# Designing a minibinder against a nuclear transport factor 2 family protein

Our target is a nuclear transport factor 2 family protein from Pseudomonadota.

Target sequence: MWLAIIVMCLLVAGCGQQKIDKNEQIIKLIKAMETALENKHVDDFMAHISDDVQTEHSWGIKDIERLLRIRLMGRSSVHIHPQLKNIEWLNESDSSAQVHLAVAMAATEFSLADLAKVNADLMTFHVTFERRSGDYIITQARWQRARPLDFL

Starting binder: SELKKIAEIMKKELDPLKAFIINLFEKRIANLGKGSKEYNDLLDELDDKYIPLYEKMFKEYEKLKKIIAAQ

A model of the two together, with the target as the first chain:
Amino acid sequence: MWLAIIVMCLLVAGCGQQKIDKNEQIIKLIKAMETALENKHVDDFMAHISDDVQTEHSWGIKDIERLLRIRLMGRSSVHIHPQLKNIEWLNESDSSAQVHLAVAMAATEFSLADLAKVNADLMTFHVTFERRSGDYIITQARWQRARPLDFL
Amino acid sequence: SELKKIAEIMKKELDPLKAFIINLFEKRIANLGKGSKEYNDLLDELDDKYIPLYEKMFKEYEKLKKIIAAQ
Repeated sequence: MWLAIIVMCLLVAGCGQQKIDKNEQIIKLIKAMETALENKHVDDFMAHISDDVQTEHSWGIKDIERLLRIRLMGRSSVHIHPQLKNIEWLNESDSSAQVHLAVAMAATEFSLADLAKVNADLMTFHVTFERRSGDYIITQARWQRARPLDFL
Repeated sequence: SELKKIAEIMKKELDPLKAFIINLFEKRIANLGKGSKEYNDLLDELDDKYIPLYEKMFKEYEKLKKIIAAQ
């Protein structure tokens, strides 16, 4: 937290409005993807992922879509809380960002303050967004199981 | 109470079936060479047999849960 505060202060001082706008674009995309999953609109979620996405296990876009549909089946409701841990811009042209997320998902409404008490699926994601045709799209992703500690 | 017992039995069958489907995809199908005969055969079996079976059983379970909640 303390280092993240220092980095944010430096970013604001050095590159004000344009950096705020690009970070906000990423945050809005994450929110759109969250909303898509909570509504079980899988196609809307997948629209933010590139057809040539690269993953750790040679999974392509169809594998990701199928896993998502399998994970969502048998759920009458879906509640998702993503926590943005970091956005790292890889170049000065704002064309590529690496994003670190902790994500909790459950079948019932919950708060992140109660994660230790809730039966939620906890994952961390490391995602690369690249600008293509004026919009950001996910081109790389890896994920792993998370613990409640990862949401602090 | 008879209905609650039936619902509990159905859930005990649904949970392992979902775990089997997830494991079949994550551990076998997704690690096979795309376009291989085994990949295509297992993916067809997942799509045509296991997922529809789970969805049918889950719909019946949900109906029962609603009946129980209305009592």

Every structure and binding effect here comes from computation, not measurement.

## The charged and greasy patches near target Arg66 and Met73

What Glu26Met+Asp47Gln produces in our starting binder is weaker predicted binding. Glu26, on the binder's first helix, forms a salt bridge with target Arg71 and touches Leu67, while Asp47, on the second, pairs with target Arg66. The mutant cannot be placed reliably, perhaps because both charges are gone. The start remains our working design.

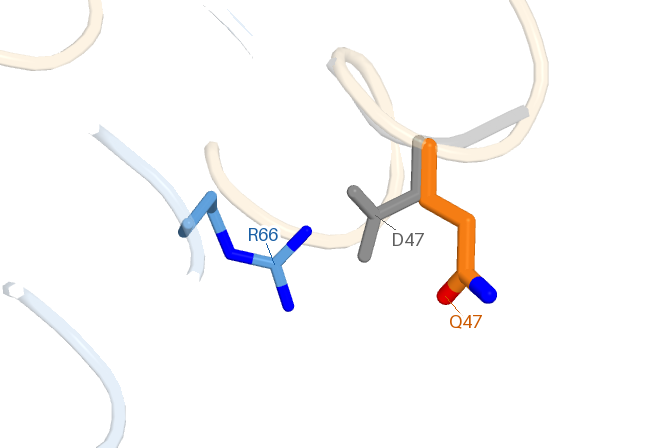
Asp47Gln is overlaid on the earlier pose beside target Arg66, with the old side chain gray, the new one orange and the target blue. Each close-up shows one of several predicted models, with close polar atoms joined by dashes; the discussion ignores those that don't recur across predictions.

Under Ile21Lys+Tyr39Phe, modelled binding is worse. Ile21, on the first helix, rests against target Ile70 and Met73, whereas Tyr39, on the second, only grazes target Asp63. No convincing arrangement emerges afterward. Burying lysine's charge against greasy side chains is a plausible cost.

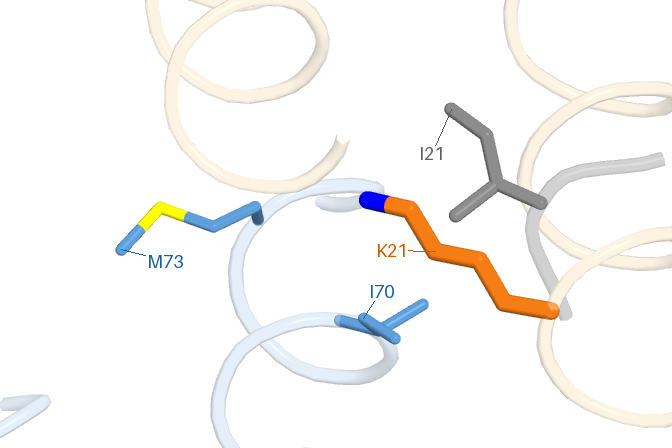
Ile21Lys appears with target Ile70 and Met73.

Predicted affinity following Lys18Phe+Phe25Asn turns out lower. On the first helix, Lys18 hydrogen-bonds to the target backbone at Arg71 and Met73, and Phe25 spreads over target Trp59, Asp63, Arg66, Leu67 and Ile70. The new contacts are uncertain, but phenylalanine cannot donate those bonds, and asparagine offers little greasy surface.

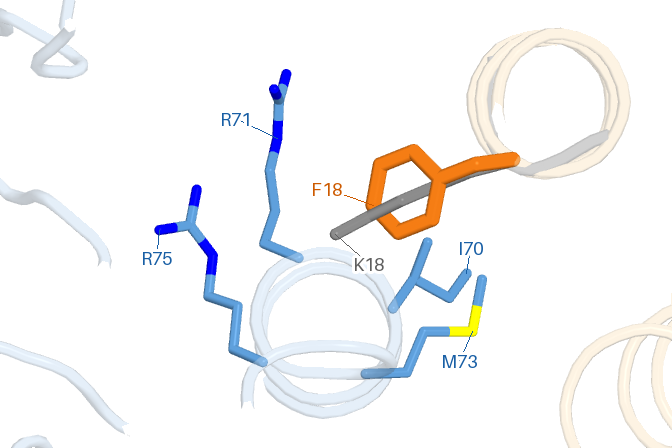
Lys18Phe is overlaid on the earlier pose near target Ile70, Arg71, Met73 and Arg75.

What Asp47Phe+Phe58Leu gives us is weaker computed binding. The second helix gives up an acid that pairs with target Arg66 and a ring that lies on target Gly74. Either loss could matter, and we have no dependable structure to consult.

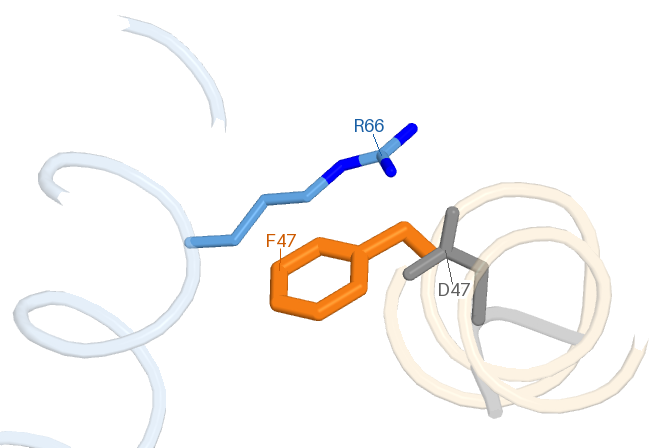
Asp47Phe is shown beside target Arg66.

Under Lys18Phe+Leu43Lys, binding is expected to be worse. We again remove the binder's backbone-binding lysine, and on the second helix we put a positive charge where leucine leans on target Arg66. Repulsion may contribute, although the mutant's placement is unresolved.

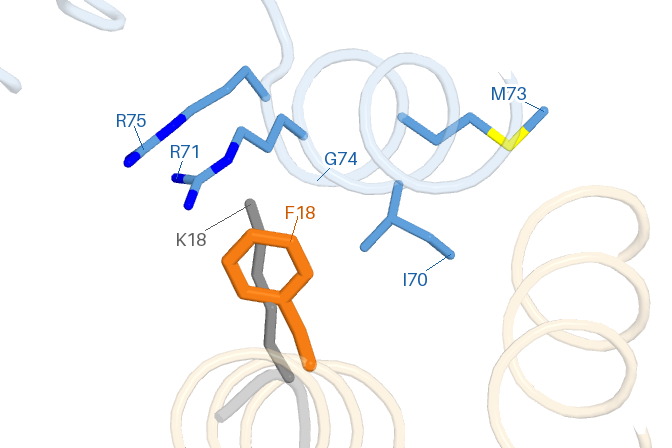
Lys18Phe appears among target Ile70, Arg71, Met73, Gly74 and Arg75.

## Outside the contact face

Computed affinity following Ala19Asp+Lys49Tyr turns out essentially unchanged. These positions, one on each binder helix, make no lasting contact with the target before or after. We stay with the starting sequence.

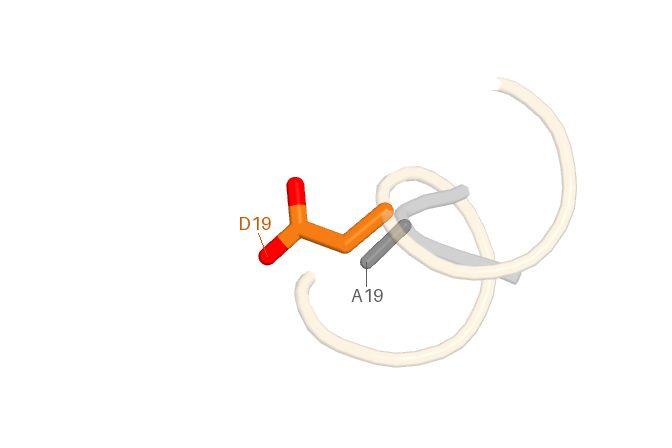
Ala19Asp is shown with no target residue near enough to draw.

What Lys12Glu+Glu45Lys produces is far tighter predicted binding. Again we have one position on each helix, and neither holds the target in either form. Yet the binder shifts: its Ile22 reaches target Met73, and its Ile51 meets target Arg69 and Ile70. Binder Lys18 escapes the like charge of target Arg75, while binder Phe25 leaves target Trp59 and Leu67.

Direct contacts at the replaced positions cannot explain this. Net charge is unchanged, so its redistribution may favor a better seating. This mutant becomes the working design.

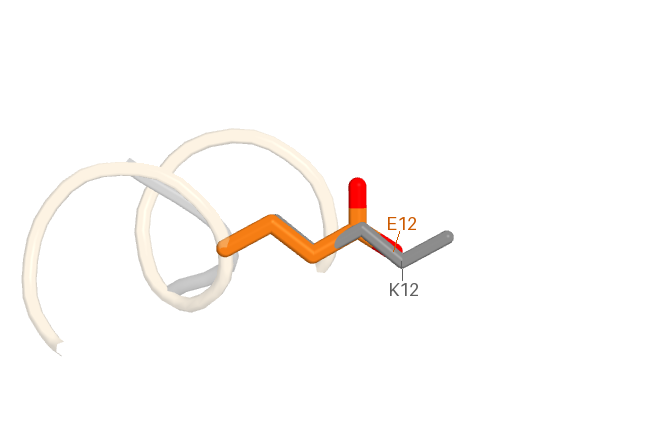
Lys12Glu is shown with the old binder overlaid on the new pose and no target residue within drawing range.

## Along the target helix and the loop from Met73 to Ser76

Under Leu43Met+Glu55Phe, modelled binding is worse. Methionine keeps leucine's contact with target Arg66. Further along the second helix, phenylalanine lies against target Arg69, Leu72 and Met73, but the glutamate's salt bridge to Arg69 is gone. Added packing may be poor compensation for that charge pair.

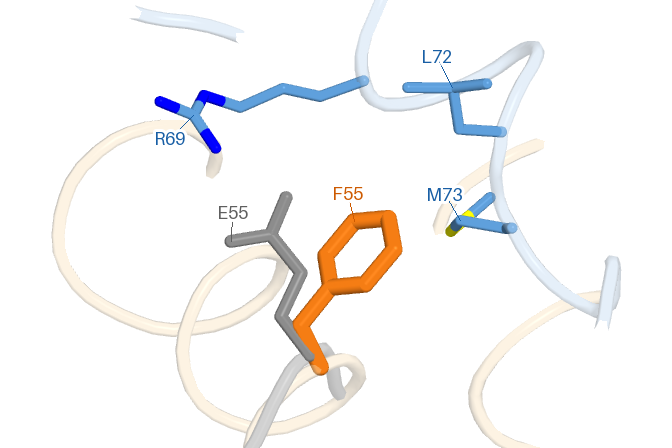
Glu55Phe appears with target Arg69, Leu72 and Met73.

Predicted affinity following Lys18Ala+Glu55Gln turns out far lower. Alanine loses the hydrogen bond to the backbone of target Met73 and merely brushes the loop. Glutamine still touches target Arg69, without a salt bridge. Binder Tyr54 and Phe58 also stop resting on target Gly74, suggesting that the polar anchors help seat the rings.

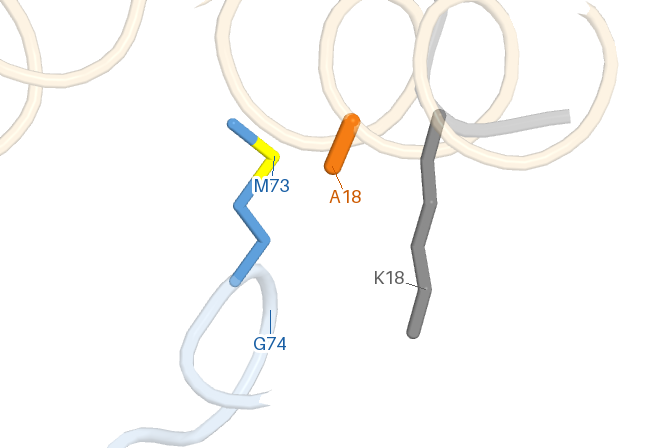
Lys18Ala is shown beside target Met73 and Gly74.

What Leu43Trp+Glu62Ser yields is much weaker computed binding. In the working design, Leu43 touches target Arg66, and Glu62, late in the second helix, pairs with target Lys40 and hydrogen-bonds to Ser76. The mutant has no trustworthy placement, so crowding by tryptophan and loss of the acid both remain possible causes.

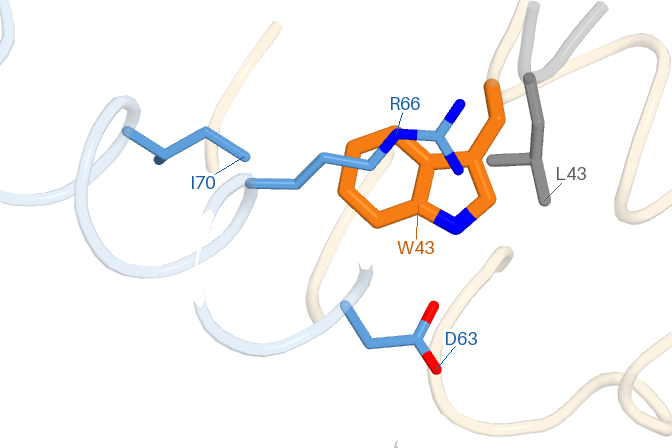
Leu43Trp appears near target Asp63, Arg66 and Ile70.

Under Leu43Ala+Tyr54Phe, predicted binding is far worse. Alanine hardly reaches target Arg66. Phenylalanine still covers target Met73 and Gly74, but lacks the hydroxyl that bonds to the Gly74 backbone. Binder Glu55 also loses its bridge to target Arg69. New polar contacts with target Asp63 apparently fail to make up the difference.

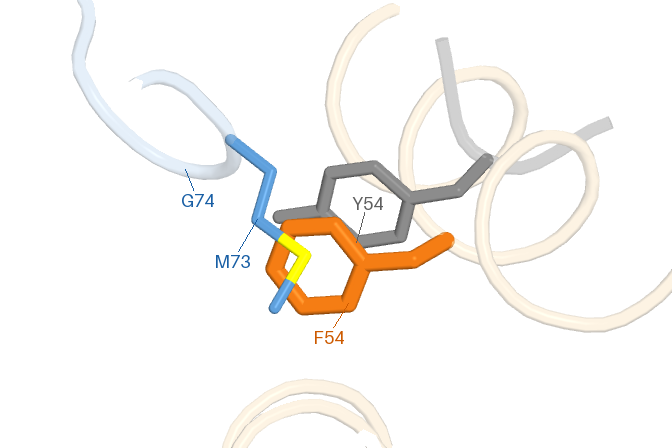
Tyr54Phe is shown against target Met73 and Gly74.

Modelled affinity following Phe25Ile+Phe58Tyr comes out much lower. Beforehand, binder Phe25 sits on target Arg66 and Ile70, and binder Phe58 lies along target Gly74, Arg75 and Ser76. Afterward the geometry is uncertain. A branched side chain may substitute poorly for a flat ring, or the added hydroxyl may not fit.

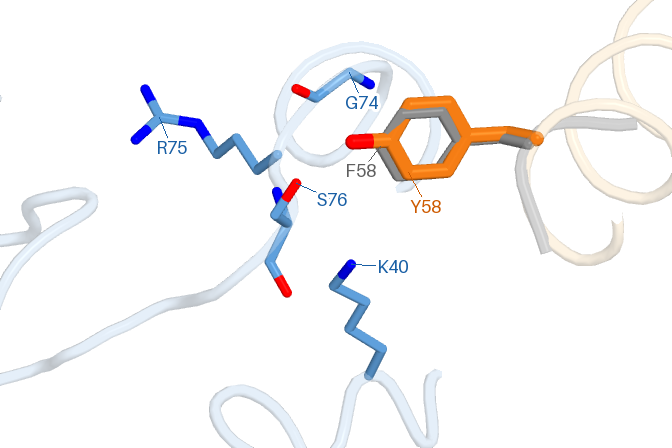
Phe58Tyr is overlaid on the earlier pose near target Lys40, Gly74, Arg75 and Ser76.

What Ile21Leu+Ile51Phe produces is weaker expected binding. Leucine keeps the contact with target Met73, and phenylalanine, on the second helix, extends from target Arg69 and Ile70 to Arg66 and Met73. But binder Lys18 loses its backbone hydrogen bond, and binder Tyr54 no longer rests on target Gly74. The larger ring may gain surface at the loop's expense.

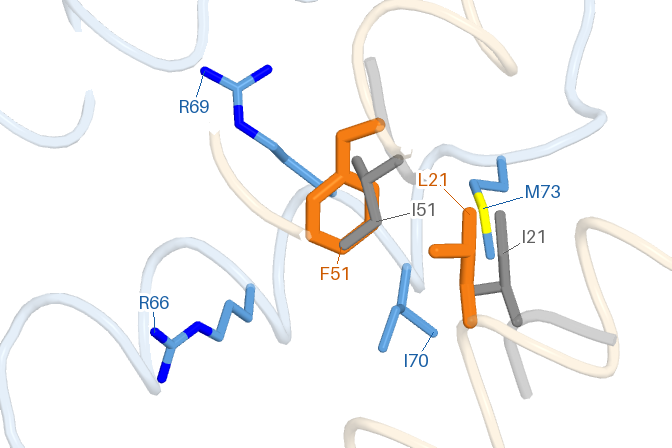
Ile21Leu+Ile51Phe appears with target Arg66, Arg69, Ile70 and Met73.

## Around target Arg66 and Trp59

Under Asn23Ala+Asp47Leu, predicted binding is better. Position 23, on the first helix, has no persistent target contact either way. Leu47 trades a salt bridge for packing against target Arg66, whose long side chain offers greasy surface too. The binder shifts, bringing its Ile21 and Ile22 onto target Ile70 and its Phe25 onto target Trp59, while its Leu43 leaves Arg66.

Recall that glutamine and phenylalanine at 47 appear in losing mutants, with other partners and an earlier background. Leucine may fit particularly well, or alanine may stabilize the first helix; we cannot separate the two. Both enter the working design.

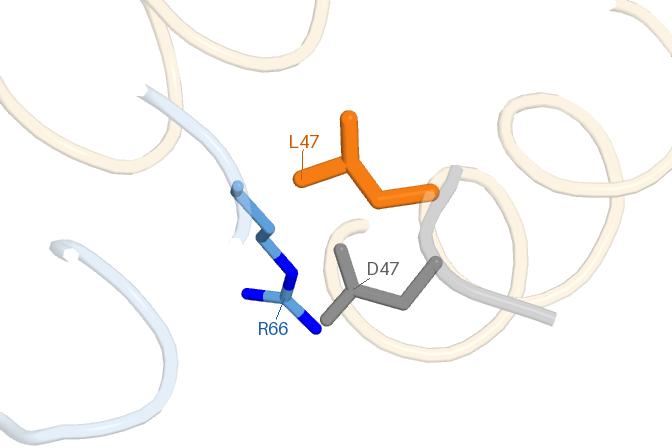
Asp47Leu is shown beside target Arg66.

Computed affinity following Arg28Gln+Tyr54Leu turns out lower. On the first helix, glutamine replaces a like charge near target Arg66 with a hydrogen bond, which looks helpful. Leucine, however, keeps target Met73 while losing the bond to the Gly74 backbone. Phenylalanine at 54 loses that same bond, which suggests the hydroxyl matters.

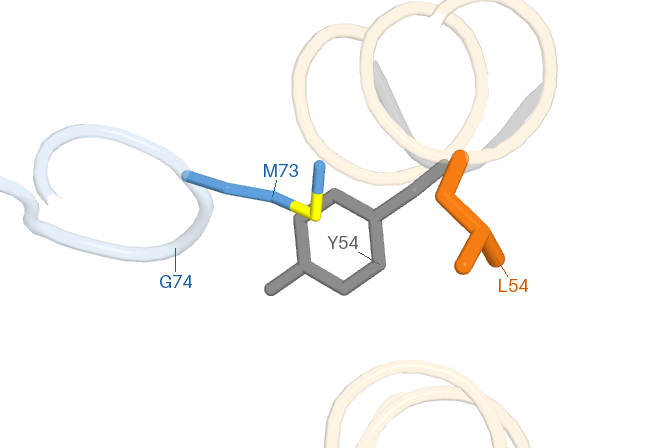
Tyr54Leu appears with target Met73 and Gly74.

What Leu32Val+Glu55Val gives us is far weaker predicted binding. In the binder's connecting loop, residue 32 moves from target Trp59 to Ser58. Val55 gives up the bridge to target Arg69 and only skims Met73. Every mutant replacing Glu55 fares worse, pointing to its charge, though it never changes alone.

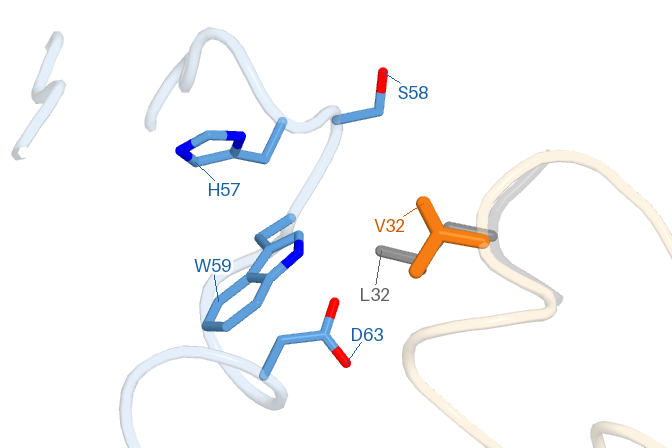
Leu32Val is shown near target His57, Ser58, Trp59 and Asp63.

## The interface as a whole

Our best design carries Lys12Glu+Asn23Ala+Glu45Lys+Asp47Leu. It is predicted to bind far better than the start, with a confidently modelled interface.

Final binder: SELKKIAEIMKEELDPLKAFIIALFEKRIANLGKGSKEYNDLLDKLLDKYIPLYEKMFKEYEKLKKIIAAQ

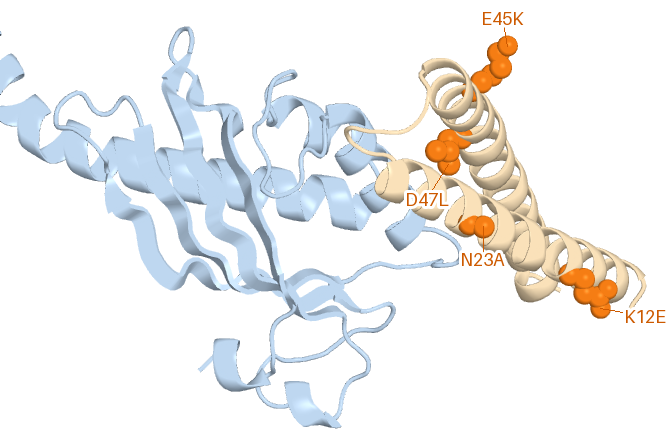
The whole complex shows the target in pale blue and the binder in pale orange, with the replaced side chains as orange spheres.

So what does this target want? Because the replacements come in pairs, our reading of each position is an inference. The predictions favor a greasy center: binder Ile21, Ile22, Phe25, Leu47 and Ile51 covering the target from Arg66 to Met73, with binder Phe25, Ile29 and Leu32 against target Trp59.

Around that center, they favor specific polar partners. Binder Lys18 and Tyr54 donate hydrogen bonds to the target backbone at Met73 and Gly74, beside the binder's Phe58 ring. Binder Asp44 and Asp48 pair with target Arg66, binder Glu55 with target Arg69, and binder Glu62 hydrogen-bonds to target Ser76. Away from the contact face, they favor keeping Glu12 with Lys45, along with Ala23.

The predictions disfavor mutants that put charged or small polar residues in the greasy center, strip the backbone-binding groups, or exchange the acid at 55 for extra packing.